# Designing a minibinder for pleckstrin homology domain-containing family J member 1

Target: MRYNEKELRALSRQPAEMAAELGMRGPKKGSVVKRRLVKLVVNFLFYFRTDEAEPLGALLLERCRVSQEEPSAFSISFLEDPERKYHFECCGQEQCQAWVEALRRARWGSDSLEVMSICGKASSSTGMRSRR

Starting binder: QRERLRNRGYRIYRRLRDIMYRRPGSEEAVRLFREVRHSYFRAIVSEDDEEAARFYEEFFRLSRELARLLAAQ

In silico complex, binder last:
Amino acid sequence: MRYNEKELRALSRQPAEMAAELGMRGPKKGSVVKRRLVKLVVNFLFYFRTDEAEPLGALLLERCRVSQEEPSAFSISFLEDPERKYHFECCGQEQCQAWVEALRRARWGSDSLEVMSICGKASSSTGMRSRR
Amino acid sequence: QRERLRNRGYRIYRRLRDIMYRRPGSEEAVRLFREVRHSYFRAIVSEDDEEAARFYEEFFRLSRELARLLAAQ
Repeated sequence: MRYNEKELRALSRQPAEMAAELGMRGPKKGSVVKRRLVKLVVNFLFYFRTDEAEPLGALLLERCRVSQEEPSAFSISFLEDPERKYHFECCGQEQCQAWVEALRRARWGSDSLEVMSICGKASSSTGMRSRR
Repeated sequence: QRERLRNRGYRIYRRLRDIMYRRPGSEEAVRLFREVRHSYFRAIVSEDDEEAARFYEEFFRLSRELARLLAAQ
């Protein structure tokens, strides 16, 4: 399914259910933790450079596992693409637990918006992720 | 206007999702919520404003139906 990037950017500006500056590391080999503004809106997790209004990308929280890896760190992995794992670092255990609970709640439902692997993207990816 | 539909749709979907997470209710309510969610996501991702409006209309109708079902149980 093709995502409307303009509408996703508009959605990213809605009041977030939860938002914080977190350490974030993507799944690519050699990735490093960077500070990102992270916003949960419905079942999308948007992430931004801390000084920019446009999102760098978004995760669709479908068919994913949210795991607390350490007292103040959690990960999001995707069932059909286990190597696609995002790591997040919180400032403390209470924040980490609140994020894990909110993310697990937001991932309600397992209906896929994609029918198959389209353009090699996982079902939980959005068109906002570097479609250059 | 698509912005008005987006704002209204967001509030309704978020409320229903939170209710379903706490108390999913009957199997019928779960099935109906999946239709609600599907129509909402179709509306969000549609490139055409008129197509999006049609999905929002369906979403609002299904959402009212789900709300009535939840109130009855």

All structures and binding changes here are computed predictions, not measurements.

## Trial 1: Arg17His/Asp18Asn/Val30Ile

In the binder's first helix, Arg17 salt-bridges target Glu17, hydrogen-bonds to the Val42 backbone and touches Ala106. Binder Asp18 lies near that same glutamate, while Val30 makes no lasting contact. Does Arg17His/Asp18Asn/Val30Ile push predicted affinity up or down?

Result: Neither, it seems, so the starting design remains the baseline. The binder shifts, and none of the new residues holds a contact. Relieving charge repulsion may offset the lost salt bridge.

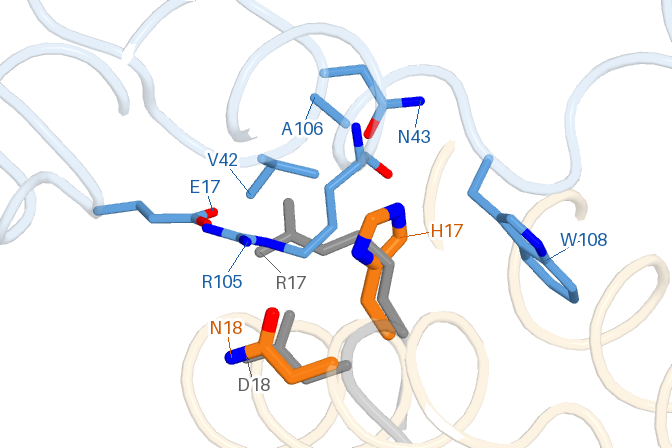
Arg17His and Asp18Asn near target Glu17, Val42 and Arg105, with old side chains gray, new ones orange and target residues blue. These views use one predicted model apiece and draw its polar contacts as dashes; the discussion ignores those that don't recur across predictions.

## Trial 2: Arg2Ile/Tyr21Leu

Binder Arg2 pairs with target Glu7, and binder Tyr21 hydrogen-bonds to target Glu101 and rests against Arg105. Does Arg2Ile/Tyr21Leu reduce predicted affinity?

Result: Yes, it does. No reliable binding arrangement emerges, perhaps because neither aliphatic replacement can supply those polar interactions.

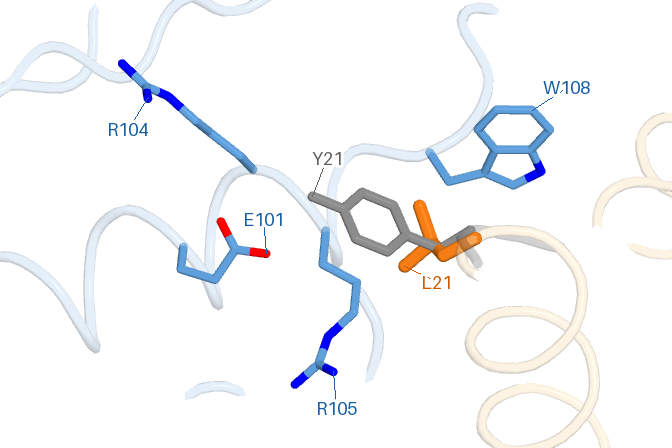
Tyr21Leu beside target Glu101, Arg105 and Trp108.

## Trial 3: Arg14Trp/Arg17Val/Phe41Glu

Binder Arg14 and Arg17 both meet target Glu17, while Phe41, in the second helix, touches target Phe44. With Arg14Trp/Arg17Val/Phe41Glu, would modelled binding get stronger?

Result: No, it would weaken, and the binder's placement becomes uncertain. Putting a carboxylate against an aromatic ring is a plausible cost, though the arginine losses could also matter.

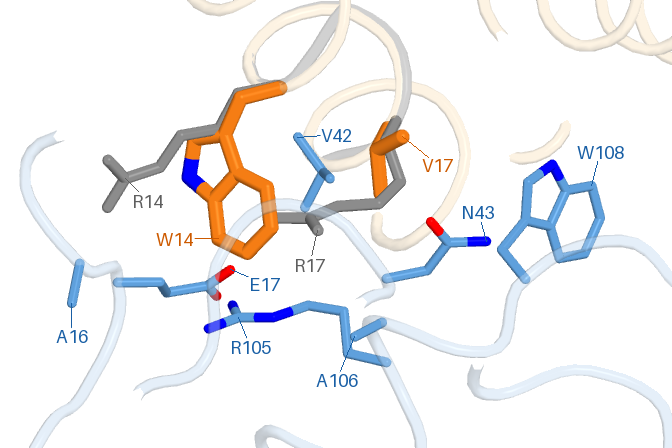
Arg14Trp and Arg17Val near target Glu17, Val42 and Arg105.

## Trial 4: Arg6Lys/Asp18Ser/Arg37His

Binder Arg6 pairs with target Glu7 and touches Ala10. Binder Asp18 sits near target Glu17, and binder Arg37 pairs with target Glu62. Is Arg6Lys/Asp18Ser/Arg37His predicted to be beneficial?

Result: No, it is inconsequential. In a shifted arrangement, Lys6 grazes target Gln14, Ser18 sits free, and His37 hydrogen-bonds to target Asn43 and touches Gly109. New contacts may compensate for the missing salt bridges.

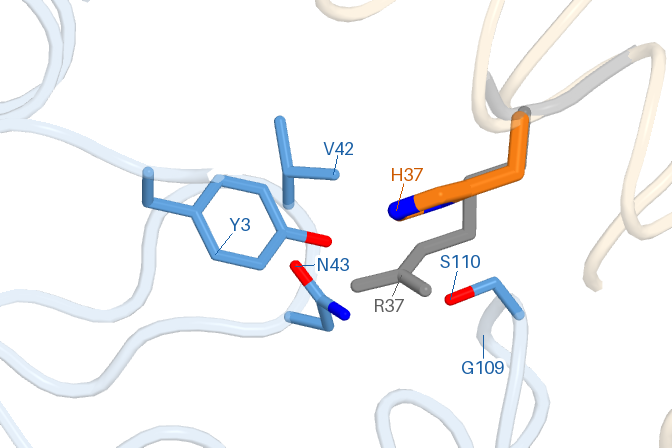
Arg37His near target Asn43 and Gly109.

## Trial 5: Arg6Glu/Ile44Tyr

Binder Arg6 salt-bridges target Glu7, while binder Ile44 only brushes target Glu7 and Leu11. Does Arg6Glu/Ile44Tyr make a better predicted binder?

Result: No, a worse one, with no dependable docking. Charge reversal probably repels target Glu7, and tyrosine may be too bulky.

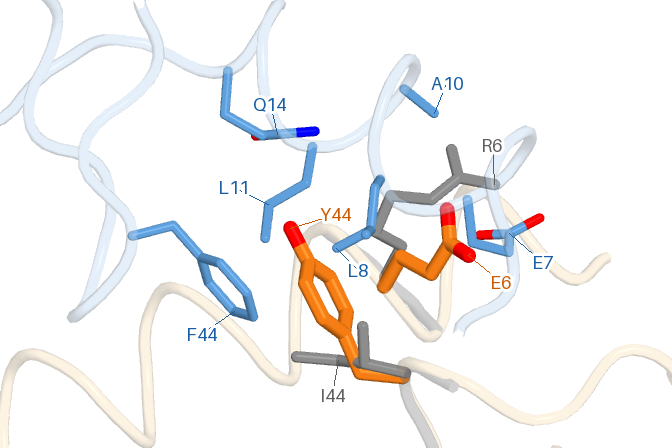
Arg6Glu and Ile44Tyr near target Glu7, Leu11 and Gln14.

## Trial 6: Arg17Glu/Ile44Tyr

Binder Arg17 pairs with target Glu17, and binder Ile44 lies at the edge of target Leu11. What is the computed consequence of Arg17Glu/Ile44Tyr?

Result: Reduced binding, again without a trustworthy arrangement. Acid would now face acid, but the tyrosine shared with the previous trial could equally be responsible.

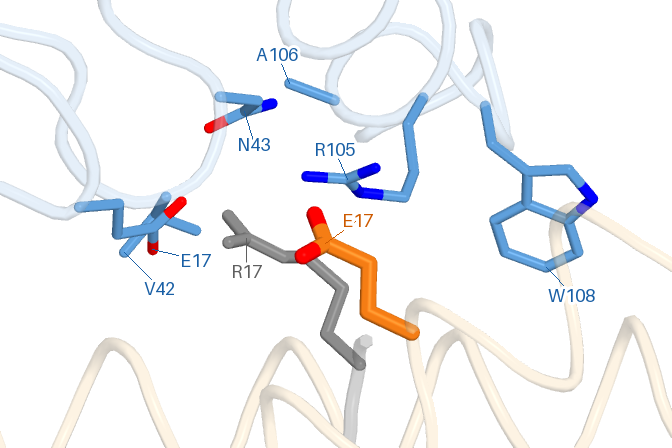
Arg17Glu near target Glu17, Val42 and Arg105.

## Trial 7: Arg17Leu/Phe41Leu

Binder Arg17 reaches target Glu17, Val42 and Ala106, and binder Phe41 leans on target Phe44. Which way does Arg17Leu/Phe41Leu move predicted affinity?

Result: Sharply up, and this becomes the baseline. The binder repositions, with Leu17 against target Arg105 and Leu41 nestled among target Tyr3, Leu11, Val42 and Phe44. Leucine's flexible, branched shape probably suits this hydrophobic patch, though either change could contribute.

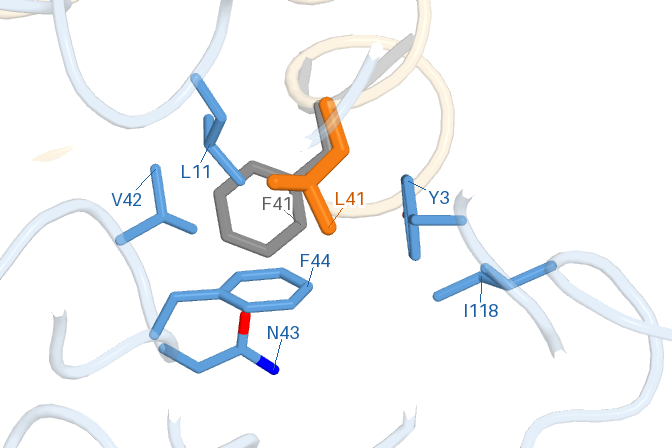
Phe41Leu among target Tyr3, Leu11, Val42 and Phe44.

## Trial 8: Gly9Ala/Leu41Phe/Phe59Ala

Binder Leu41 occupies that patch, while Gly9 and the third helix's Phe59 have no steady target partner. Does Gly9Ala/Leu41Phe/Phe59Ala lower computed affinity?

Result: Yes, greatly. Phe41 keeps target Tyr3 and Leu11 but loses Val42 and Phe44, and binder Val45 loses packing too. The ring may fit poorly, and shrinking Phe59 may also undermine the binder's fold.

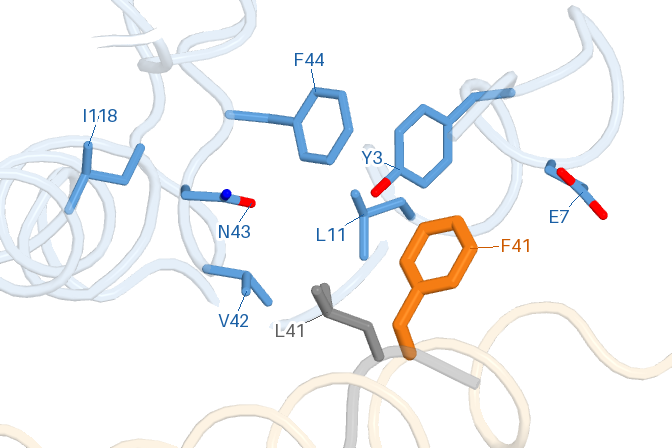
Leu41Phe near target Tyr3, Leu11, Val42 and Phe44.

## Trial 9: Asp18Asn/Ile44Leu

Binder Asp18 now salt-bridges target Arg105, and binder Ile44 touches target Leu11 and Gln14. Would Asp18Asn/Ile44Leu strengthen modelled binding?

Result: Yes, it would, and this is the new baseline. Asn18 hydrogen-bonds to target Arg105, while Leu44 retains the packing and adds a backbone hydrogen bond to target Gln14. Moving the side-chain branch outward may seat the helix better, though the two changes are not separated.

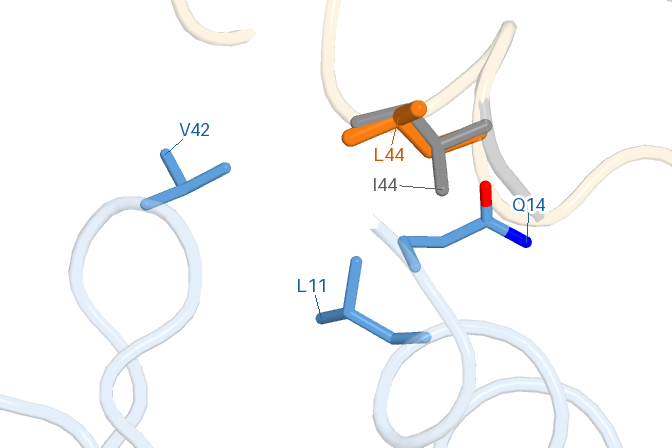
Ile44Leu beside target Leu11, Gln14 and Val42.

## Trial 10: Tyr13Leu/Leu44Val

Binder Tyr13 rests on target Val42, and binder Leu44 on target Leu11 and Gln14. Can Tyr13Leu/Leu44Val be regarded as helpful to predicted binding?

Result: No, it is strongly detrimental. Leu13 still reaches target Val42, but Val44 merely skims target Ala10 and Gln14. The binder shifts, and its Leu17 leaves target Arg105. Valine is probably too short to fill leucine's place.

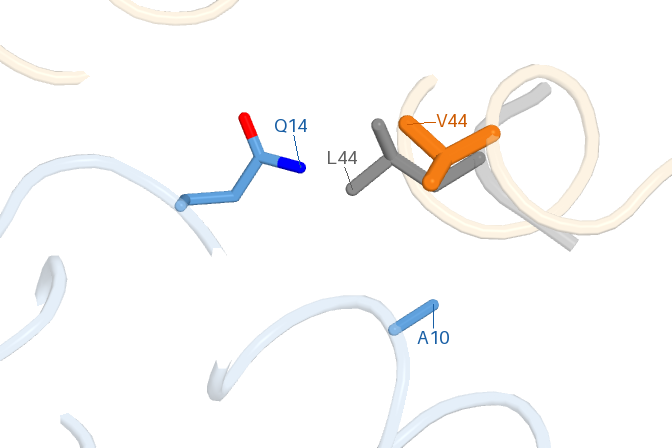
Leu44Val near target Ala10 and Gln14.

## Trial 11: Arg6Gln/Ser26Gly

Binder Arg6 now lies against target Pro15, while Ser26, in a loop, has no stable contact. Is the Arg6Gln/Ser26Gly variant a better binder in the model?

Result: No, it is about the same, and the baseline stands. Gly26 stays unengaged, and Gln6 hydrogen-bonds to target Gln14, apparently an even trade.

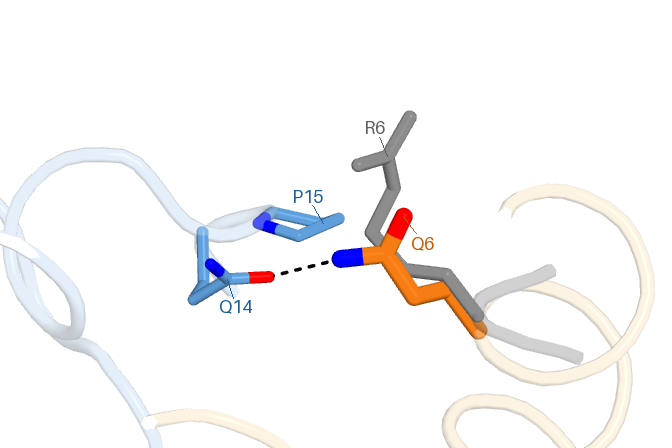
Arg6Gln beside target Gln14 and Pro15.

## Trial 12: Leu5Met/Phe55Tyr

Neither Leu5, in the binder's first helix, nor Phe55, in its third, steadily touches the target. What should we expect from Leu5Met/Phe55Tyr?

Result: Essentially unaltered predicted binding. Both replacements are conservative and remain out of contact, which likely explains it.

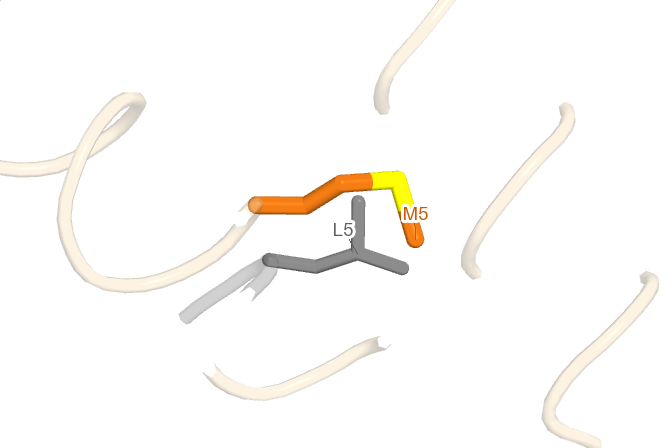
Leu5Met, with no target residue close enough to show.

## Trial 13: Arg42Lys/Leu44Glu

Binder Arg42 touches target Tyr3 and salt-bridges Glu7, while binder Leu44 engages target Leu11 and Gln14. Does Arg42Lys/Leu44Glu send computed affinity up or down?

Result: Far down. The binder moves, neither new residue keeps a contact, and binder Arg14 loses its salt bridge to target Glu17. Glutamate probably resists burial against target Leu11, and lysine may not replace arginine's flat, charged tip.

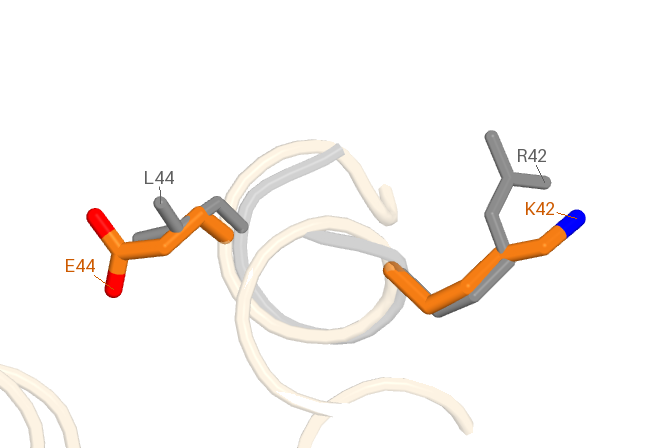
Arg42Lys and Leu44Glu, with no target residue close enough to show.

## Trial 14: Leu44Phe/Glu47Lys

Binder Leu44 sits against target Leu11 and Gln14, and Glu47, in the following loop, pairs with target Lys6. Does Leu44Phe/Glu47Lys weaken predicted affinity?

Result: Yes, severely. In a displaced arrangement, the new phenylalanine meets target Tyr3, Glu7 and Leu11 and makes a backbone hydrogen bond with Asn4. Binder Lys47 faces the like charge of target Arg2, and binder Leu17 leaves target Arg105. Extra bulk and charge reversal probably outweigh the fresh contacts.

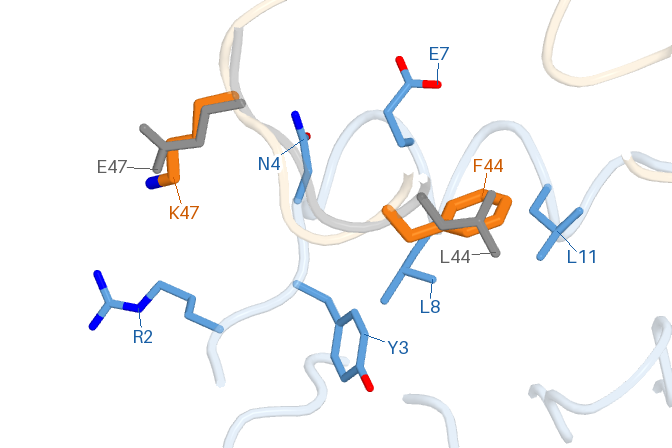
Leu44Phe and Glu47Lys near target Arg2, Tyr3, Glu7 and Leu11.

## Trial 15: Tyr13Glu/Tyr21Asp/Val45Tyr

Binder Tyr13 covers target Val42. Binder Tyr21 engages target Glu101, Arg105 and Trp108, and binder Val45 touches target Tyr3, Glu7 and Leu11. Would Tyr13Glu/Tyr21Asp/Val45Tyr tighten modelled binding?

Result: No, it would weaken drastically, leaving no credible arrangement. The acids remove aromatic packing, Asp21 may repel target Glu101, and Tyr45 may crowd its neighbors.

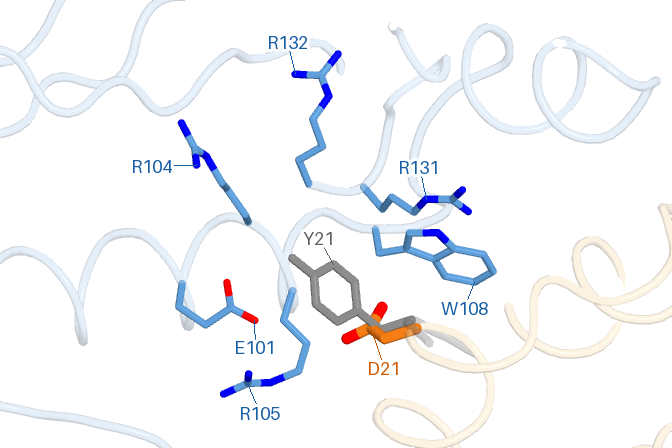
Tyr21Asp near target Glu101, Arg105 and Trp108.

## Trial 16: Val36Ile/Tyr40Leu/Phe59Leu

Binder Tyr40 touches target Val42, while binder Val36 and Phe59 make no lasting target contact. Does Val36Ile/Tyr40Leu/Phe59Leu benefit predicted binding?

Result: Yes, it does, and it becomes the baseline. Leu40 still meets target Val42, while Ile36 and Leu59 remain out of contact. Binder Tyr10 gains a hydrogen bond to the target's Pro15 backbone, and binder Arg14 loses both its salt bridge to target Glu17 and its unfavorable approach to Arg105. These contacts do not clearly explain the gain, which may reflect repacking within the binder.

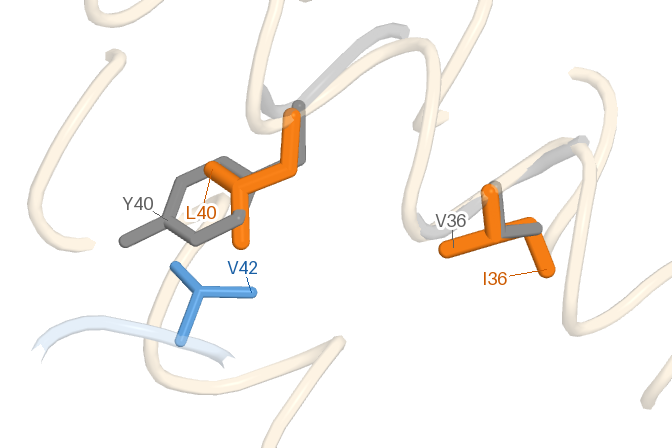
Tyr40Leu and Val36Ile, with target Val42.

## What this target wants from a binder

The best design carries Arg17Leu/Asp18Asn/Val36Ile/Tyr40Leu/Phe41Leu/Ile44Leu/Phe59Leu. It is predicted to bind far better than the start, with a confidently modelled interface.

Final binder: QRERLRNRGYRIYRRLLNIMYRRPGSEEAVRLFREIRHSLLRALVSEDDEEAARFYEELFRLSRELARLLAAQ

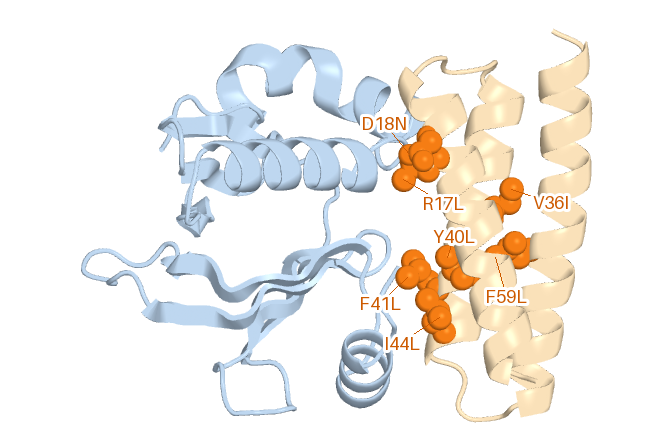
The final complex, with the target pale blue, the binder pale orange and side chains that differ from the start as orange spheres.

The predictions favor medium-sized aliphatic side chains on the binder's second helix. Leu40, Leu41, Leu44 and Val45 together cover target Tyr3, Leu11, Val42 and Phe44. Position 44 looks particularly selective, since variants with valine, glutamate, phenylalanine or tyrosine there all fare worse, although always alongside other changes.

A second patch centers on target Arg105 and Trp108. It favors nonpolar or aromatic residues, here binder Leu17, Met20, Tyr21, Val30 and Phe33, with Asn18 offering a hydrogen bond. At the margins, binder Tyr10 hydrogen-bonds to the target's Pro15 backbone, and binder Arg42 and Glu47 complement target Glu7 and Lys6. Binder position 6 tolerates lysine or glutamine.

The predictions argue against acids at binder positions 13, 17, 21, 41 and 44, large rings at 41, 44 and 45, and charge reversals opposite target Lys6 and Glu7.